Replacements in a minibinder against pyrroline-5-carboxylate reductase

A serine on a short loop, just after a proline and just before a helix, marks one side of the site examined here. The target was pyrroline-5-carboxylate reductase from Alteromonadaceae, an enzyme of proline biosynthesis, and the binder was a helical protein of 70 residues. The structures and all effects on binding came from prediction, so they are informed estimates and not measurements.

Target sequence: MQHRNIAFIGAGNMTRSIISGLVNNAYPAHLITASNPSIGKLSALQADFGINVTQDNKEAVDASDVVVLAVKPQLMEQVCEKLAQQQDLSGKLFVSIAAGITTPRLQQMLGGTLPVVRTMPNTPSALGKGMTGLFADTNIDEVDKQYAADLMGQVGEIAWVEKESMIDGVIAAAGSSPAYFYLFLEAMQTEAERQGFDHATARLMVQQAMLGAAEMVCQHPHLELSELRTQVTSKGGTTAKAIESFQEQGLQQVVANAMQAAVKRAEEMAKQF

Starting binder: SVLEDSKKDFLELFDELKKENGDEPLKIGKFLFEMQEFFSDFFEKLGLEKEKNQFLDWLEDFTDKLDFYI

In the starting model, the binder's third helix lay along that serine, Ser38, and the neighbouring target residues from Asn36 to Lys41. Its second helix rested against the target's Gln78, Val79 and Lys82 and the C-terminal Gln272 and Phe273, while its tail reached Pro73, Gln74 and Met269. Every replacement below was made in the binder and compared with the best design so far.

1. K30R altered a lysine in the binder's second helix that lay against the target's Gln78. Predicted binding was essentially unchanged, and Lys30 stayed. The arginine kept the Gln78 contact and added a salt bridge to the target's Glu77. An exposed ion pair may gain little once both partners have given up some water and freedom of movement.

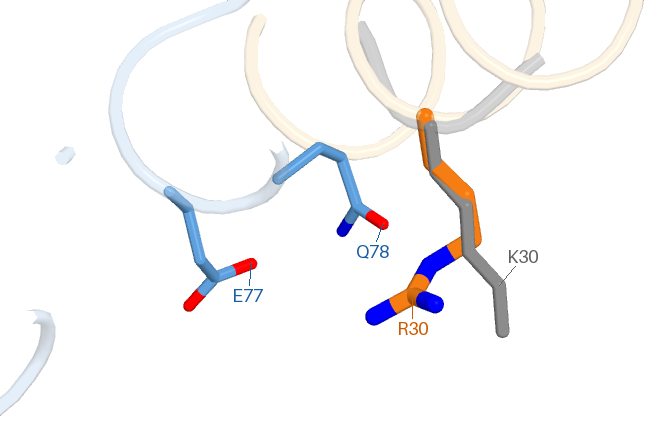
K30R beside Glu77 and Gln78, with the old side chain in gray, the new one in orange and the target's residues in blue. Here and below, any dashes link polar atoms that lie close in one sampled model; the discussion ignores those that don't recur across predictions.

2. L26D/L56A/E60V involved two helices. Leu26 had rested on the target's Phe273 and Leu56 on Pro37 and Ser38, while Glu60 had hydrogen-bonded to Asn36 and Ser38 and paired with Lys41. Predicted binding fell sharply, and the set was dropped. The binder could not be placed reliably, leaving no new contacts to interpret. Losing two hydrophobic side chains and a polar anchor at once was plausibly too much.

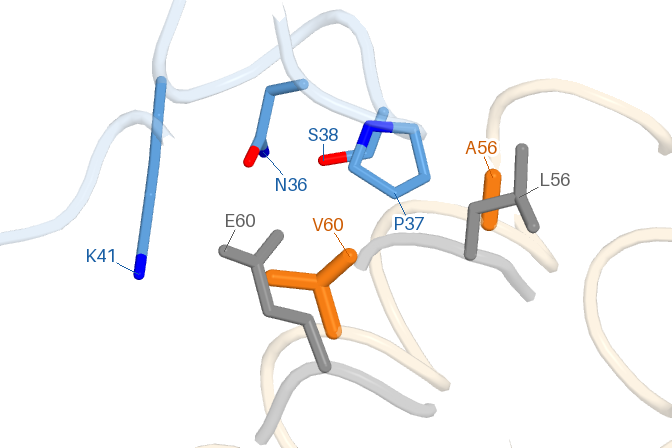
E60V and L56A with the target's Asn36, Pro37, Ser38 and Lys41.

3. N53Q/E60D lengthened one side chain in the third helix and shortened another. Asn53 had touched the target's Ile39 and hydrogen-bonded to Gln55, and Glu60 had engaged Asn36, Ser38 and Lys41. The pair improved predicted binding and was carried forward. Both new residues kept those partners, Asp60 also packed against Ser38, and the binder's Asp57 gained a hydrogen bond to the Ile39 backbone. The same chemistry at different lengths may have seated the helix better, though neither replacement was tested alone.

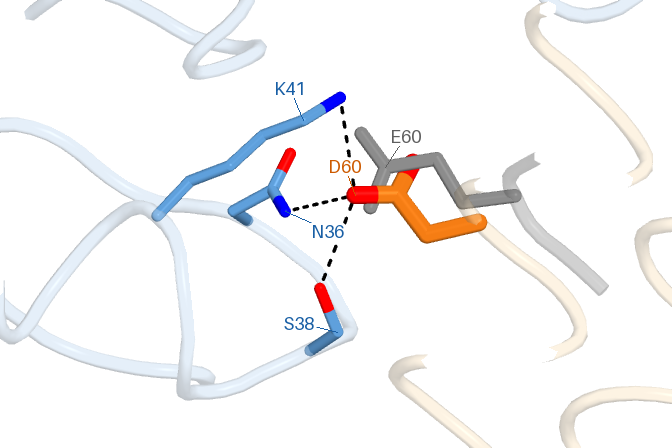
E60D among the target's Asn36, Ser38 and Lys41.

4. K65N replaced a third-helix lysine that had no lasting contact with the target. It made no real difference to predicted binding and was not kept. The asparagine found no partner either, as expected of a position outside the interface.

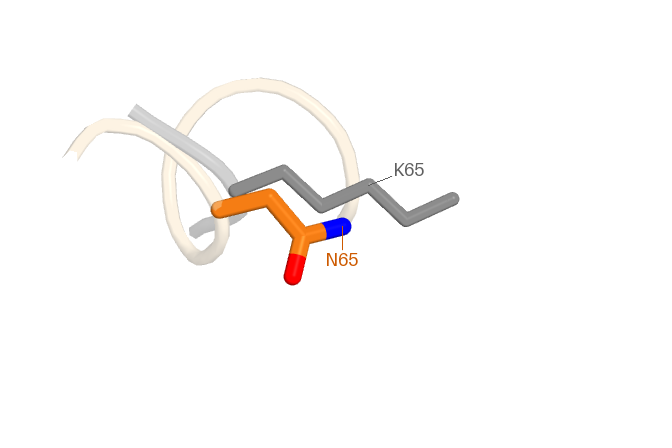
K65N, with no target residue near enough to be drawn.

5. Q53Y/D57M/D64Q ran along the third helix. Gln53 had contacted the target's Ile39 and Gln55, Asp57 had hydrogen-bonded to Ser38 and the backbone of Ile39 and Gly40, and Asp64 had formed a salt bridge with Lys41. Predicted binding was greatly reduced, and all three were discarded. Tyr53 and Met57 merely packed against Ile39 and Ser38, respectively, Gln64 only grazed Lys41 and Lys72, and several contacts elsewhere disappeared. Packing apparently could not substitute for the lost polar interactions.

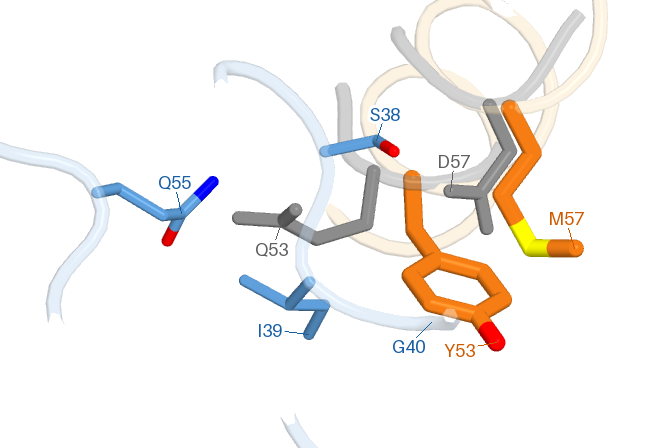
D57M and Q53Y with the target's Ser38, Ile39, Gly40 and Gln55.

6. L26V/Q53F changed the leucine on the target's Phe273 and the glutamine beside Ile39 and Gln55. A large drop in predicted binding followed, so neither was retained. Val26 still touched Phe273 and Phe53 touched Ile39, but the hydrogen bond to Gln55 was gone. That loss may have mattered, as may valine's shorter reach and poorer fit in a helix.

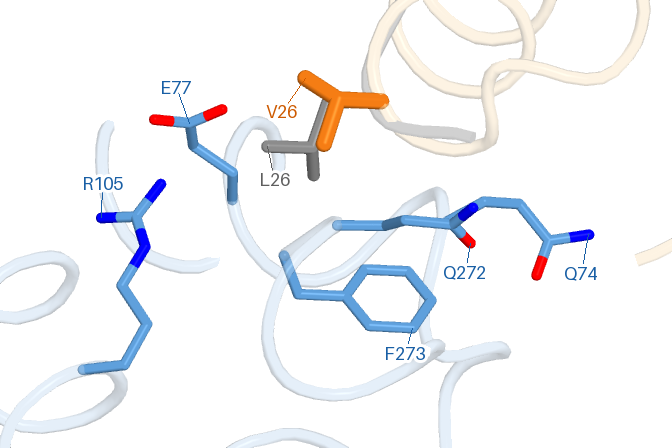
L26V near the target's Gln74, Glu77, Arg105, Gln272 and Phe273.

7. Y69P replaced a tyrosine in the binder's tail that lay against the target's Pro73, Met269 and Phe273. Predicted binding stayed about level, and Tyr69 remained for the time being. Proline touched only Met269, which suggested that the ring's other contacts had contributed little.

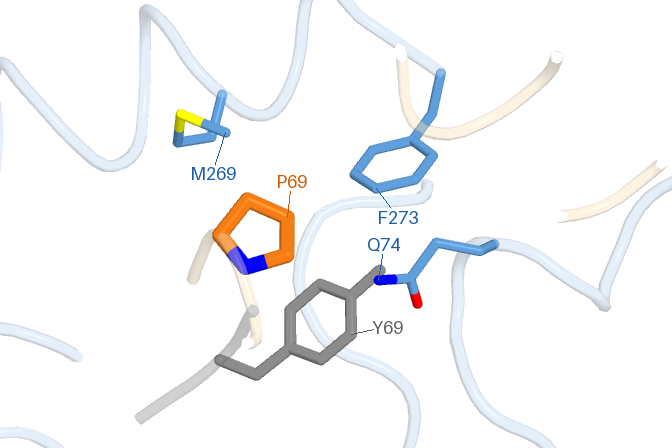
Y69P with the target's Gln74, Met269 and Phe273, the old binder laid onto the new pose.

8. D57E added one methylene to the aspartate that hydrogen-bonded to the target's Ser38 and the backbone of Ile39 and Gly40. Predicted binding improved, and Glu57 joined the best design so far. It packed on Ser38 and bonded to the Gly40 backbone, with the Ile39 bond reappearing in later models. The binder's Gln53 and Asp60 lost their packing on Ile39 and Lys41, respectively, so the contacts alone did not explain the gain. Backbone amides at the start of a helix suit a carboxylate, and glutamate may have reached them more comfortably while also favoring the binder's own helix.

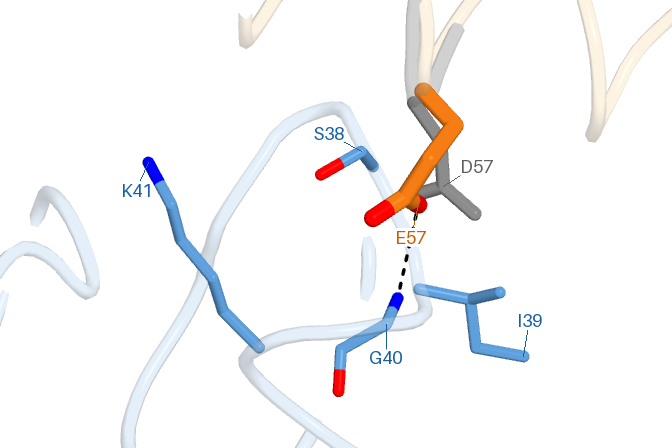
D57E beside the target's Ser38, Ile39, Gly40 and Lys41.

9. N21Y/F68L/Y69P combined a first-helix replacement with two in the tail. Asn21 had no persistent target contact and Phe68 lay on the target's Gln74. Tyr69 by then touched Pro73, Ala99, Met269 and Phe273 and hydrogen-bonded to the Met269 backbone. Together the three improved predicted binding, and all were adopted. Tyr21 stayed clear of the target, Leu68 kept Gln74, and Pro69 just brushed Arg265 and Met269. These sparser contacts did not account for the result. Y69P alone had been neutral in an earlier background, but no single replacement could be credited.

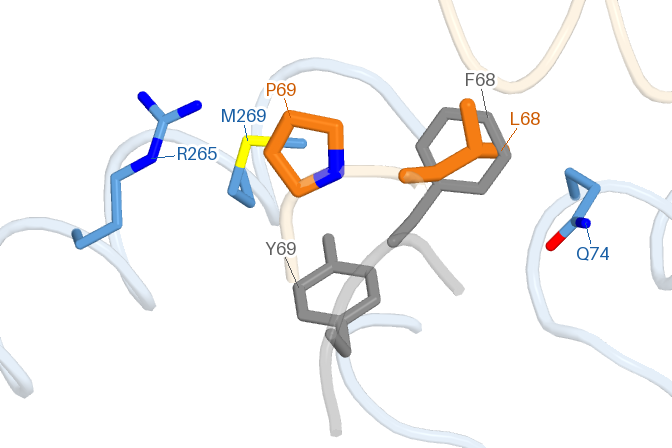
Y69P and F68L with the target's Gln74, Arg265 and Met269, the old binder laid onto the new pose.

10. Q36H/L56K/D60V altered three residues facing the target's serine loop. Gln36 had touched Pro37, Leu56 had touched Ser38, and Asp60 had bonded to Asn36, Ser38 and Lys41. The combination reduced predicted binding severely and was set aside. His36 and Lys56 kept the old packing partners, and the binder's Ile70 picked up Met269, but Val60 could only lie against Pro37 and Ser38. Losing the carboxylate's bonds was a likely cause, perhaps compounded by an added positive charge near the target's Lys41.

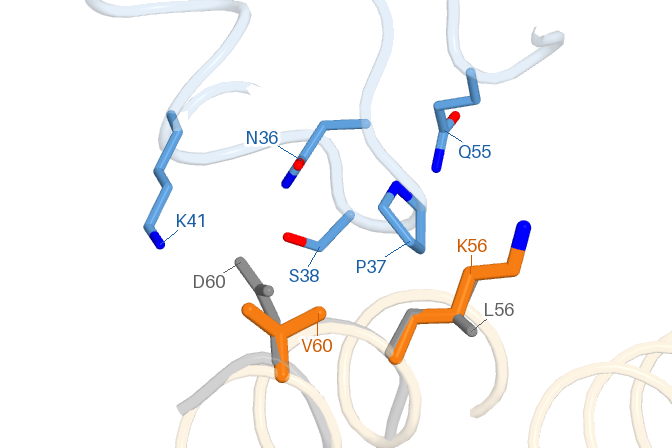
D60V and L56K with the target's Asn36, Pro37, Ser38, Lys41 and Gln55.

11. E57L/D64G replaced the glutamate bonded to the target's Ile39 and Gly40 backbone and the aspartate paired with Lys41. Predicted binding was much reduced, and both acids stayed. Leu57 scarcely reached Ser38 and Gly64 scarcely reached Lys72. The binder's Gln53 regained Ile39, while Asp60 lost its packing on Ser38. Neither new side chain could accept a hydrogen bond, and glycine may also have loosened the helix.

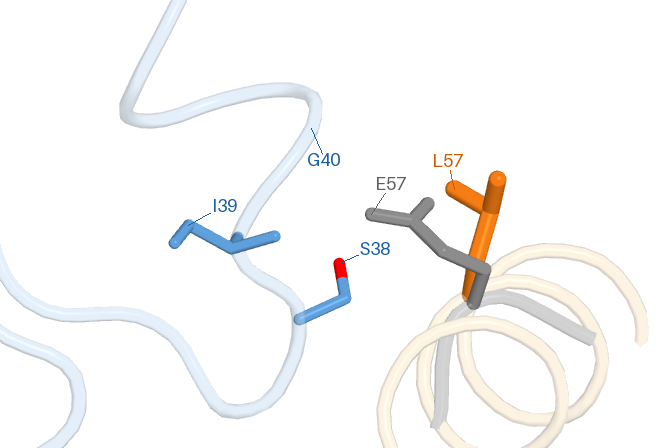
E57L beside the target's Ser38, Ile39 and Gly40.

12. L32E/Q53E/D64P changed a second-helix leucine that grazed the target's Leu75, the glutamine bonded to Gln55, and the aspartate paired with Lys41. Here predicted binding dropped steeply, and nothing was carried forward. The binder shifted, with Glu32 engaging the target's Lys72, Gln74 and Leu75, Glu53 bonding to Gln55 and the Ile39 backbone, and the binder's Asp61 pairing with Lys41. However, Pro64 hardly touched Gln74, Glu57 lost both backbone bonds, and Phe33 left Lys82. Proline may have distorted the third helix, and the new polar contacts evidently did not compensate.

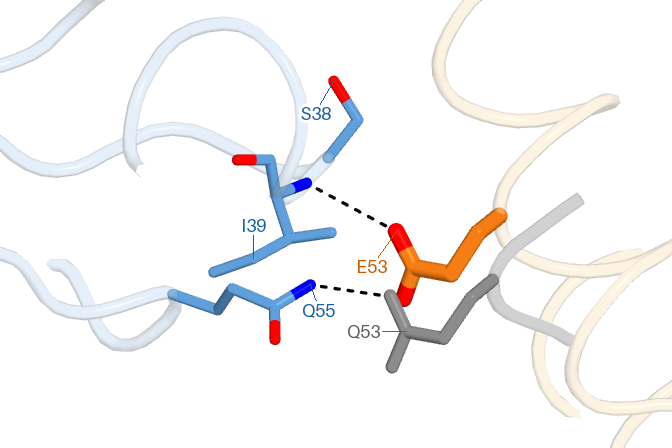
Q53E with the target's Ser38, Ile39 and Gln55.

13. D64S changed only the aspartate paired with the target's Lys41. Predicted binding was reduced, and Asp64 was retained. Serine made no salt bridge and only brushed the target's Lys72. This isolated replacement suggested that the charge mattered, consistent with the losses in the combinations containing glutamine, glycine or proline here.

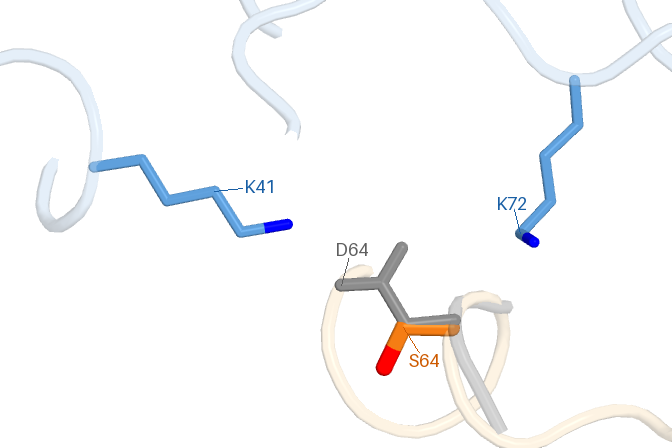
D64S with the target's Lys41 and Lys72.

14. P25Y/F33E/D60V touched three parts of the interface. Pro25 had rested on the target's Gln272 and Phe273, Phe33 on Gln78, Val79 and Lys82, and Asp60 had bonded to Asn36, Ser38 and Lys41. The loss in predicted binding was large, and the set was discarded. No dependable arrangement of the complex emerged. Putting a charge against Val79 and removing one from beside Lys41 could both have hurt, but their shares could not be separated.

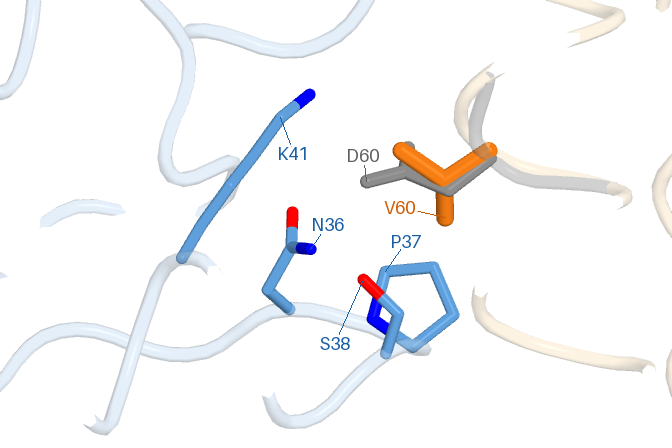
D60V with the target's Asn36, Pro37, Ser38 and Lys41, the variant laid onto the earlier design's pose.

The best design overall came from trial 9 and carried N21Y/N53Q/D57E/E60D/F68L/Y69P. Its predicted binding was greatly improved over the start, and its interface was modelled with confidence.

Final binder: SVLEDSKKDFLELFDELKKEYGDEPLKIGKFLFEMQEFFSDFFEKLGLEKEKQQFLEWLDDFTDKLDLPI

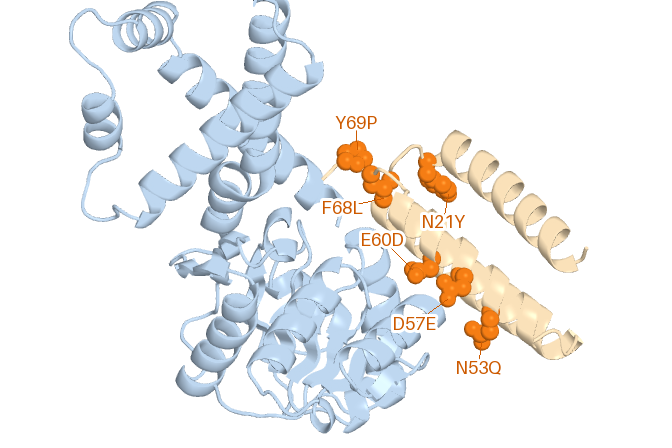
The final complex, with the target in pale blue, the binder in pale orange and the side chains that differ from the start as orange spheres.

For this target, the predictions favored a row of acids on the binder's third helix: Glu57 at the backbone of the target's Ile39 and Gly40, Asp60 at Asn36, Ser38 and Lys41, and Asp64 also at Lys41. Single replacements supported the choices at 57 and 64, while the evidence at 60 came from combinations. Gln53 supplied a polar partner for the target's Gln55, and Leu56 covered Ser38.

On the second helix, the favored designs kept nonpolar Pro25 and Leu26 against the target's Phe273, Phe33 against Gln78, Val79 and Lys82, and Glu37 paired with Lys82. Binder positions 30, 65 and 69 tolerated the replacements tried, and the tail needed no aromatic ring. The predictions argued against combinations that put hydrophobic side chains at 53, 57 or 60, placed acids at 26 or 33, or introduced glycine or proline at 64. Above all, they favored keeping the carboxylates around the target's Ser38 and Lys41 and adjusting their length.